# A nanobody against a Bacillales DJ-1/PfpI protein

The starting design is a nanobody that sits against a DJ-1/PfpI domain-containing protein from Bacillales, using its CDR2 and CDR3 loops. All structures and binding outcomes here are computed, not measured.

Target, possibly one domain of the protein: MKKTAILLYPQFSEYELSVALSILMQGNKPSVTVGLNHQPIKGESGLSCLVDSSVDEIKFSEFDSLLLPGCMDVMTFIKEPKLTEFVKQVNSSETVIASISSSPLLLAKAGLLRGRKFTVGLTEEAIENLGVFEKENYSEDVVVKDGNIITARGRGFIRFGIEFGKALKLTFDESWYKE

Starting nanobody: QVQLVESGGGLVQAGDSLRLSCAASGRSSGTVADGWFRQALGKEREFVAVIKWVNDYTYYTDSVKGRFTISRDNAKNTVYLQMNSLKPEDTAVYYCARIRGGFQLAFIGTSDADYWGQGTQVTVSS

Co-folded model of the target and the binder:
């Protein structure tokens, strides 16, 4: 069984991963946290994390999926070409990619959103000014699935996790995440 | 509702330092950070610096990096802006603010702040 890569960076949004991580656990899906390096990462709400691996150490053939939380500091996605390269190298026609809140920016920079419907947790002004999104394909829906790519707004983190688990064909009980 | 009062502004010469203070009283909801903004005459109010309440994480606009330092004293309910190596371009009214959760560090603007102080003038002569 191939692994899910969970890409982490400073100021990542912890809550956005919560349901997706729980579903990976229920489905017994092996996962690896990946950072730019091995230095401790602090999330936006203060959770301290040590990653399992770095972008420079990964064997891309071991992965069939990618999970990307949002980040309060989107300049990380713009100024760190190693993140863009990592996403490009993990991607294939069969790779399931789940990207929430601001992290679809990284997919856009990697060219993965060309011709695809998507959403992103950025203002319309930011979407226009960043210049890497195809505005005609932007949707205000909370979760958007187009082929192997799932994008979501931050407030959709429950549906996002459920759609990720379904796309991975995992066995899990959705009722854990419903009120 | 929170009231924010800035102090410490004044007239200084290029190269000088100033320390601004922002005393808070009362409560704010939905906010997660303290920030400083500034407005030069005839210009829009712009972001300067922010400090998140969680772990005192700081972020600065590029033009002040290395010169300005934002800090907090929770016991005094006060946020500070230490301004070193001041330039004439730093001349502005400086406002402290409380910033709503869910903001982007790279795109902080006035729409992200729910509470504002009255402002304090900083004038830097050449």
């Amino acid at each position: 069984m191939k692994k899910t890569a969970i890409l982490l960076y400073p100021q990542f949004s912890e809550y956005e991963l919560s349901v997706a991580l729980s579903i990976l656990m229920q489905g017994n899906k092996p996962s690896v946290t990946v950072g730019l390096n091995h230095q401790p990462i602090k999330g936006e709400s203060g959770l301290s994390c040590l990653v399992d691996s770095s972008v420079d150490e990964i064997k891309f053939s071991e992965f069939d999926s990618l999970l990307l939380p949002g980040c309060m500091d989107v300049m990380t996605f713009i100024k760190e070409p190693k993140l863009t390269e990592f996403v490009k190298q993990v991607n294939s026609s069969e790779t399931v990619i789940a990207s929430i809140s601001s992290s679809p920016l990284l997919l856009a920079k990697a060219g993965l959103l060309r011709g695809r419907k998507f959403t992103v947790g950025l203002t319309e002004e930011a979407i226009e000014n960043l210049g890497v999104f195809e505005k005609e394909n932007y949707s205000e829906d909370v979760v958007v699935k187009d082929g192997n790519i799932i994008t979501a707004r931050g407030r959709g983190f429950i549906r996002f996790g459920i759609e990720f688990g379904k796309a991975l064909k995992l066995t899990f009980d959705e009722s854990w995440y419903k009120e | 509702q929170v009231q924010l009062v800035e102090s410490g502004g004044g007239l200084v010469q290029a190269g000088d330092s100033l320390r601004l203070s922002c005393a808070a009283s009362g409560r704010s909801s939905g906010t997660v950070a303290d920030g400083w903004f500034r407005q030069a005459l005839g210009k829009e109010r712009e972001f300067v610096a922010v400090i998140k309440w969680v772990n005192d994480y700081t972020y600065y606009t590029d033009s002040v990096k290395g010169r300005f330092t934002i800090s907090r004293d929770n016991a005094k309910n006060t946020v500070y802006l230490q301004m070193n190596s001041l330039k004439p371009e730093d001349t502005a009214v400086y406002y402290c603010a409380r910033i709503r959760g869910g903001f982007q560090l790279a795109f902080i603007g006035t729409s992200d702040a729910d509470y504002w102080g009255q402002g304090t003038q900083v004038t830097v002569s050449s």

Numbering runs sequentially along each chain, not by an antibody scheme. In CDR2, Lys52 hydrogen-bonds to the target's Gln11 and Glu44 backbone and touches its Met72. Val54 rests on the target's Ser45, and Tyr57 on its Gln11.

In CDR3, Phe103, Gln104 and Leu105 surround the target's Met72, with Leu105 bonded to it backbone to backbone. Gln104 also hydrogen-bonds to the target backbone at Cys71 and Val74. Ala106 meets the target's Met75, and Phe107 covers its Val74, Ala126 and Leu130.

Every substitution is in the nanobody. Each mutant is made from, and compared with, the best design so far, called the reference.

## The loops around the target's Gln11 and Met72

What do Val54Leu, Tyr57Met, Tyr59Val and Phe103Ile do together? Predicted binding is greatly reduced. The mutant has no reliable placement, so its contacts cannot be read. Removing the rings that lie against the target's Gln11 and Met72 may cost packing, but no single substitution can be blamed.

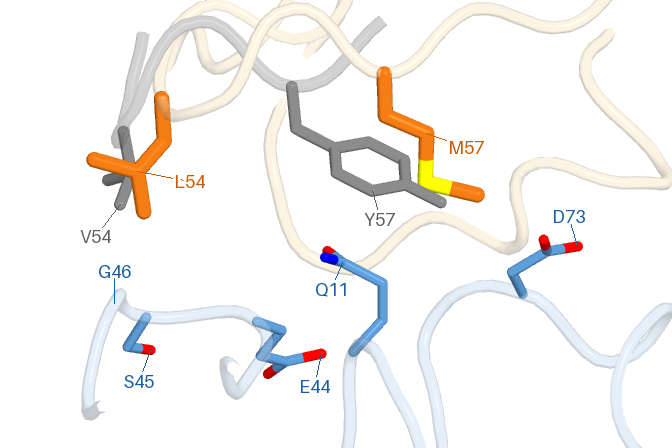
Val54Leu and Tyr57Met near the target's Gln11, Ser45 and Asp73, with old side chains gray, new ones orange and target residues blue. Dashes in these pictures mark polar contacts in a single prediction; a bond that most other predictions lack is treated as absent in the text.

How does Tyr59Thr with Leu105Val compare? Predicted binding is essentially unchanged, and the reference stays. Val105 keeps leucine's backbone bond and its contacts with the target's Met72 and Asp73. Thr59 gives up only a glancing contact with the target's Asp73 and Met75, while Tyr57 gains a hydrogen bond to that aspartate. Both positions seem to tolerate smaller residues.

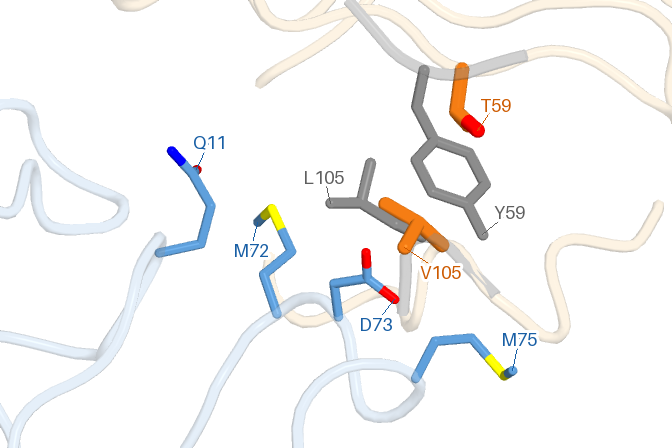
Leu105Val and Tyr59Thr beside the target's Met72, Asp73 and Met75.

What follows from Lys52Asn, Tyr57Glu, Phe103Tyr and Leu105Trp? The mutant ranks far lower, with no dependable model of the complex. Glu57 could bring a negative charge near the target's Asp73, and Trp105 could crowd its Met72, though neither explanation is isolated.

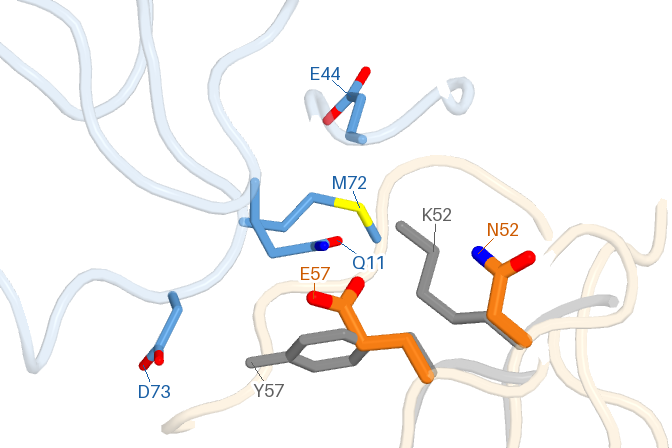
Lys52Asn and Tyr57Glu overlaid on the reference pose, near the target's Gln11, Glu44 and Asp73.

And the pair Lys52Arg and Tyr59Trp? It is predicted to impair binding severely, leaving the nanobody's position uncertain. Arginine keeps lysine's charge, but its broad tip may not fit between the target's Gln11, Glu44 and Met72. The bulkier Trp59 could also be responsible.

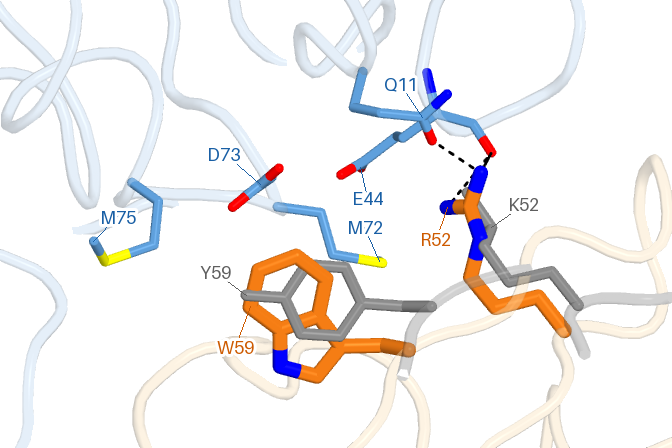
Lys52Arg and Tyr59Trp with the target's Gln11, Glu44, Asp73 and Met75.

Where do Asn55Tyr, Tyr57His, Gln104Trp and Leu105Met leave the design? It comes out far behind in the prediction, and no trustworthy pose emerges. Tryptophan is unlikely to reproduce Gln104's hydrogen bonds to the target backbone, one plausible cause among the four changes.

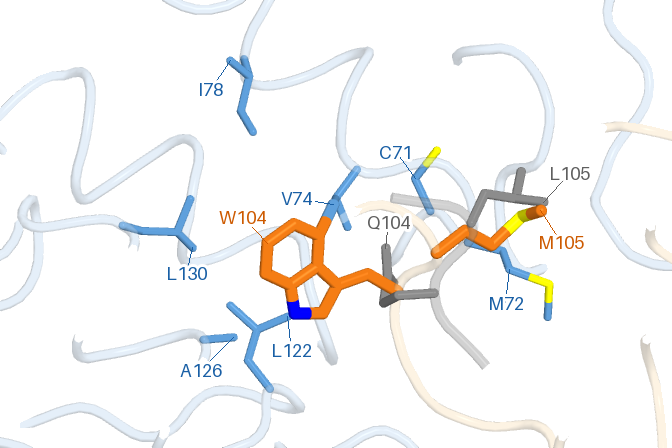
Gln104Trp and Leu105Met near the target's Cys71, Met72, Val74 and Leu122.

What is the effect of Ser29Pro, Lys52Asn, Gly101Arg and Leu105Phe? Predicted binding is improved, and this mutant becomes the reference. Phe105 keeps leucine's contacts and extends to the target's Gln11. Asn52 retains only the bond to the target's Glu44 backbone, but Asn55, formerly at the fringe, now touches the target's Lys42 and hydrogen-bonds to its Gln11 and Gly43 backbone. Arg101 grazes the target's Tyr15, and position 29 in CDR1 stays out of contact. A closer CDR2 fit may contribute, but the credit belongs to the set.

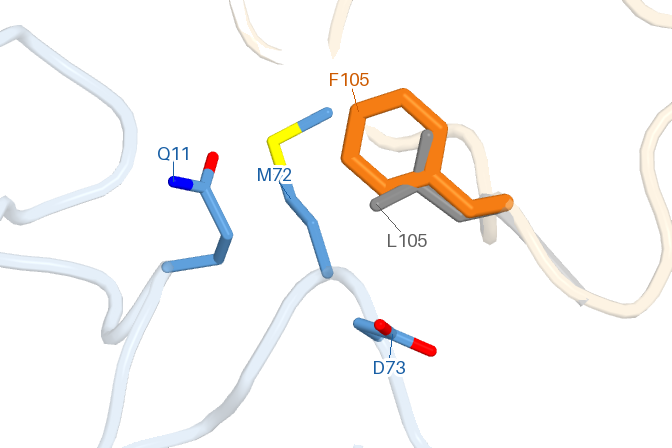
Leu105Phe beside the target's Gln11, Met72 and Asp73.

From this reference, what do Asn52Ser and Phe103Pro do? The mutant ranks much lower. Serine, apparently too short, loses the bond to the target's Glu44 backbone, and proline only brushes the Met72 that phenylalanine covered. Tyr57 gains packing against the target's Asp73 while Phe105 loses it.

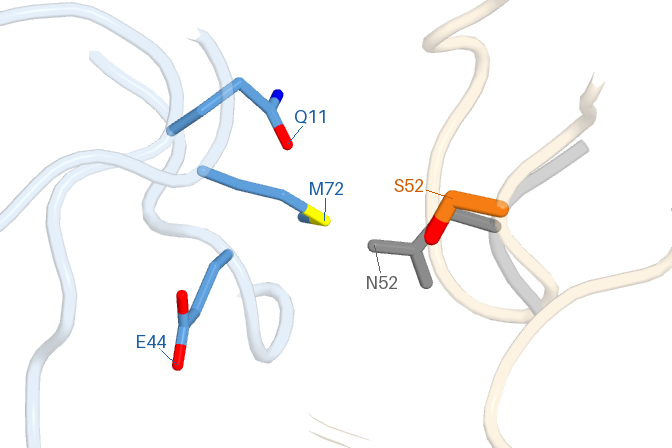
Asn52Ser near the target's Gln11, Glu44 and Met72.

How do Asn52Phe and Tyr57Ile fare? Predicted binding is sharply reduced. Phe52 lies against the target's Glu44 and Met72 but cannot make asparagine's hydrogen bond. Ile57 still meets the target's Gln11 but lacks the bond that Tyr57 makes to Asp73 in this reference, and Asn55 loses its hydrogen bonds too. Nonpolar contact seems a poor replacement for this polar network.

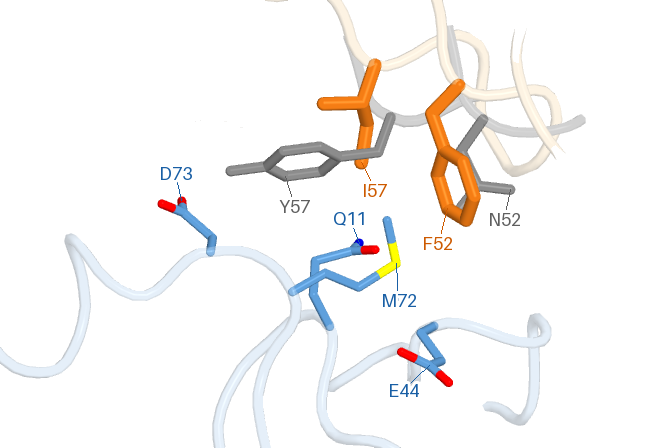
Asn52Phe and Tyr57Ile with the target's Gln11, Glu44, Met72 and Asp73.

What about Asn52Trp, Phe103Tyr, Gln104Arg and Phe105Tyr? The combination falls far behind in the prediction, without a credible placement. All four side chains grow at positions that touch the target, so crowding is possible, as is loss of the hydrogen bonds from Asn52 and Gln104.

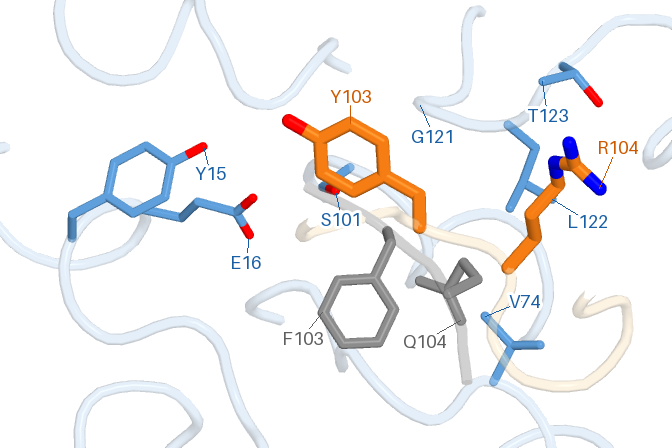
Gln104Arg and Phe103Tyr near the target's Tyr15, Val74 and Leu122.

## The target's Lys42 loop and Val74 patch

What does Asn55Arg do alone? It is predicted to impair binding. Arginine still touches the target's Lys42 but loses the bonds to its Gln11 and Gly43, and Asn52's bond to the target's Glu44 goes too. A long, positive side chain beside a lysine probably unsettles the loop.

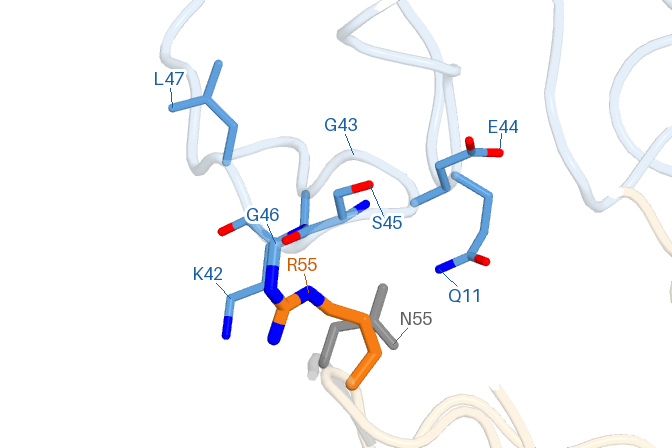
Asn55Arg beside the target's Gln11, Lys42, Gly43 and Glu44.

How does the design respond to Gln104Ala and Phe107Asp? It ranks far lower, and the complex cannot be modelled reliably. Alanine removes the amide that bonds to the target backbone, while aspartate replaces a ring with a charge at the target's nonpolar Val74, Ala126 and Leu130. Either could explain the drop.

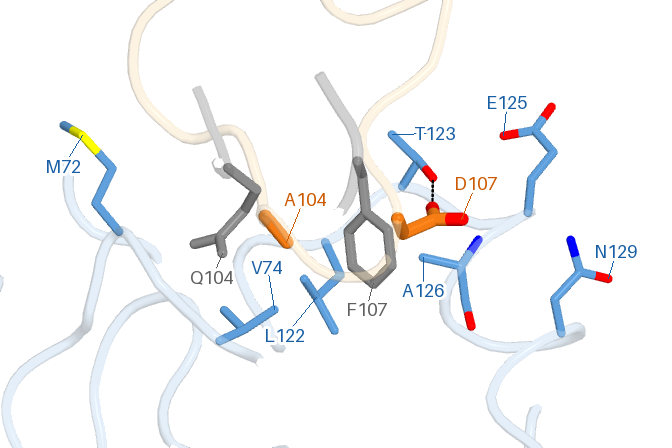
Gln104Ala and Phe107Asp near the target's Met72, Val74, Leu122 and Ala126.

## Around the target's Met72 and Asp73

What changes with Phe105Ile? Predicted binding is about the same, so Phe105 stays. Isoleucine keeps the backbone bond and contacts with the target's Met72 and Asp73, although it no longer reaches Gln11, and the nanobody's Gln104 slips off that methionine. The ring therefore appears dispensable.

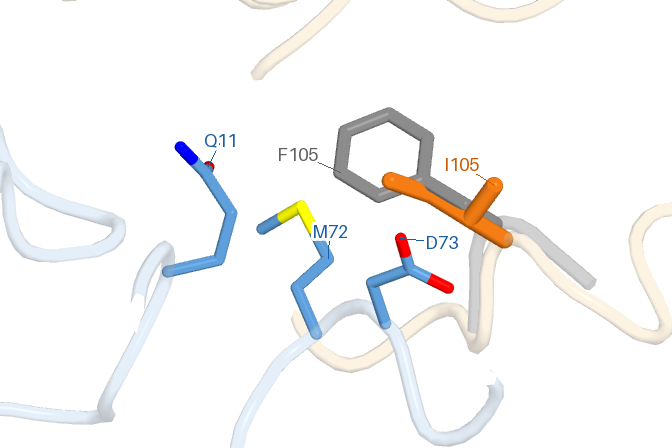
Phe105Ile with the target's Gln11, Met72 and Asp73.

And Tyr57Phe with Phe105Pro? This mutant ranks lower. Phe57 touches the target's Gln11, Met72 and Asp73 but has no hydroxyl to bond to the aspartate. Proline has no backbone NH, and position 105 loses its hydrogen bond, keeping only contact with the target's Met72, which Gln104 leaves. The missing hydrogen bonds probably matter, though their shares cannot be separated.

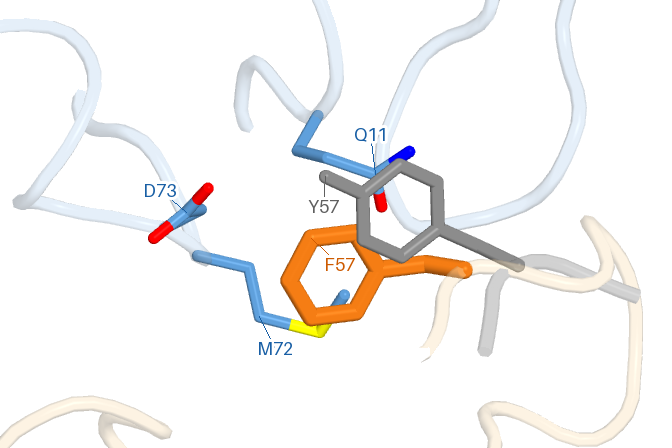
Tyr57Phe beside the target's Gln11, Met72 and Asp73.

What comes of Asn55Asp, Tyr57Arg, Tyr59Phe and Gln104Ile? Predicted binding is heavily reduced, with no convincing pose. Isoleucine cannot supply Gln104's side-chain hydrogen bonds, and the new charges may disturb CDR2's contacts around the target's Gln11.

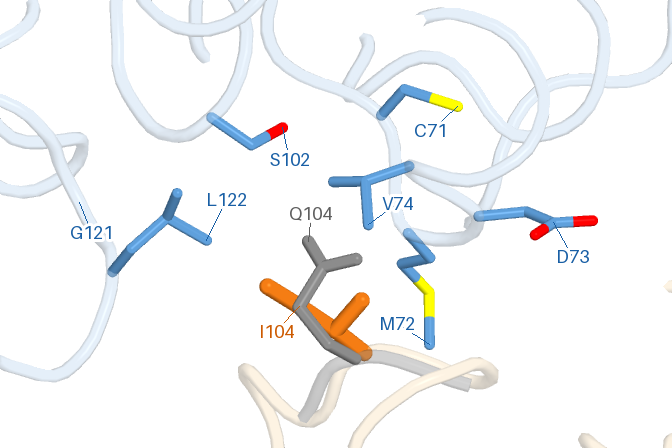
Gln104Ile overlaid on the reference pose, near the target's Cys71, Met72, Val74 and Leu122.

## CDR2 and the rim of the interface

What does Asn55Ser do alone? It comes out ahead in the prediction and becomes the reference. Serine keeps the bond to the target's Gln11 and the contact with its Lys42, giving up the bond to Gly43. Meanwhile Asn52 gains a hydrogen bond to the target's Gln11, and Tyr57 settles against its Asp73. A smaller polar residue may let its neighbours seat better.

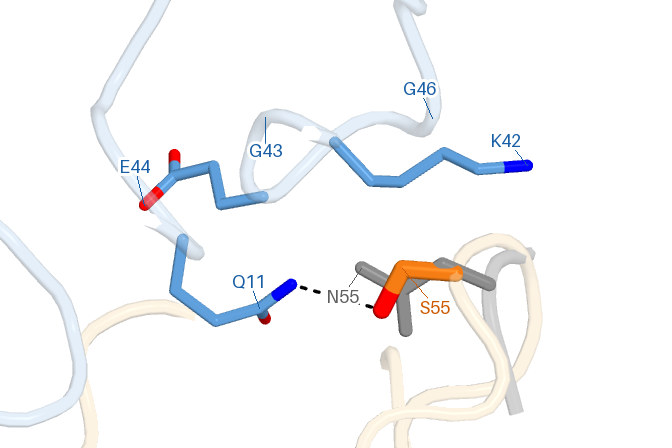
Asn55Ser near the target's Gln11, Lys42 and Gly43.

How do Trp53Arg and Tyr59His compare with that design? The mutant ranks higher, and both substitutions are kept. Neither Trp53 nor Arg53 makes steady contact, His59 loses tyrosine's faint touch on the target's Asp73 and Met75, and Ser55 loses its bond to the target's Gln11. The contacts do not explain this gain.

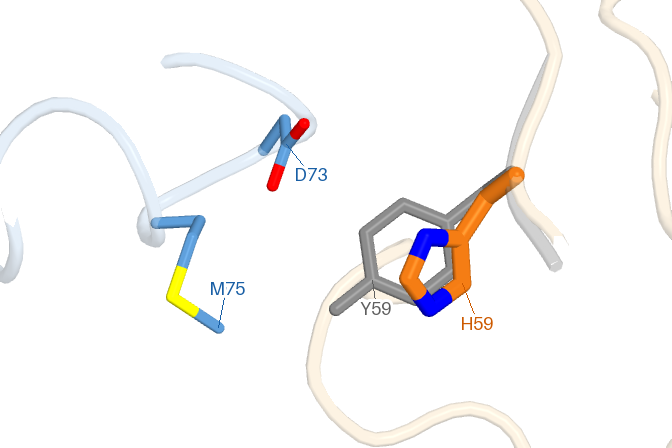
Tyr59His near the target's Asp73 and Met75.

## What this target wants

The best design carries Ser29Pro, Lys52Asn, Trp53Arg, Asn55Ser, Tyr59His, Gly101Arg and Leu105Phe. It ranks far above the start, with a confidently predicted interface.

Final nanobody: QVQLVESGGGLVQAGDSLRLSCAASGRSPGTVADGWFRQALGKEREFVAVINRVSDYTHYTDSVKGRFTISRDNAKNTVYLQMNSLKPEDTAVYYCARIRRGFQFAFIGTSDADYWGQGTQVTVSS

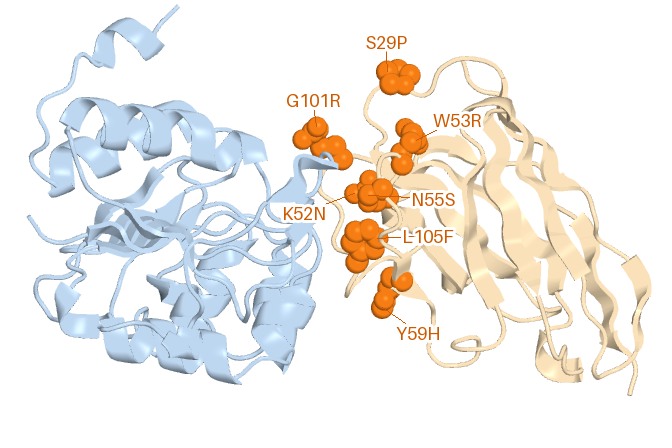
The final complex, with the target pale blue, the nanobody pale orange and side chains that differ from the start as orange spheres.

In CDR3, the predictions favor Phe103 against the target's Met72, Gln104 bonding to its Cys71 and Val74 backbone, and Ala106 and Phe107 on its nonpolar helical surface. Positions 103, 104 and 107 were changed only in combinations, so their individual importance is inferred. Position 105 suits a hydrophobic residue that preserves the backbone bond to the target's Met72: phenylalanine and isoleucine rank alike, as do leucine and valine in an earlier mutant.

In CDR2, the predictions favor Asn52 bonding to the target's Gln11 and Glu44, Val54 against its Ser45, a small neutral polar residue at 55, and Tyr57, whose ring and hydroxyl serve the target's Gln11 and Asp73. They argue against arginine at 55 and, less directly, against bulky rings at 52, proline at 103 or 105, a negative charge at 107, and trading hydrogen bonds for nonpolar bulk.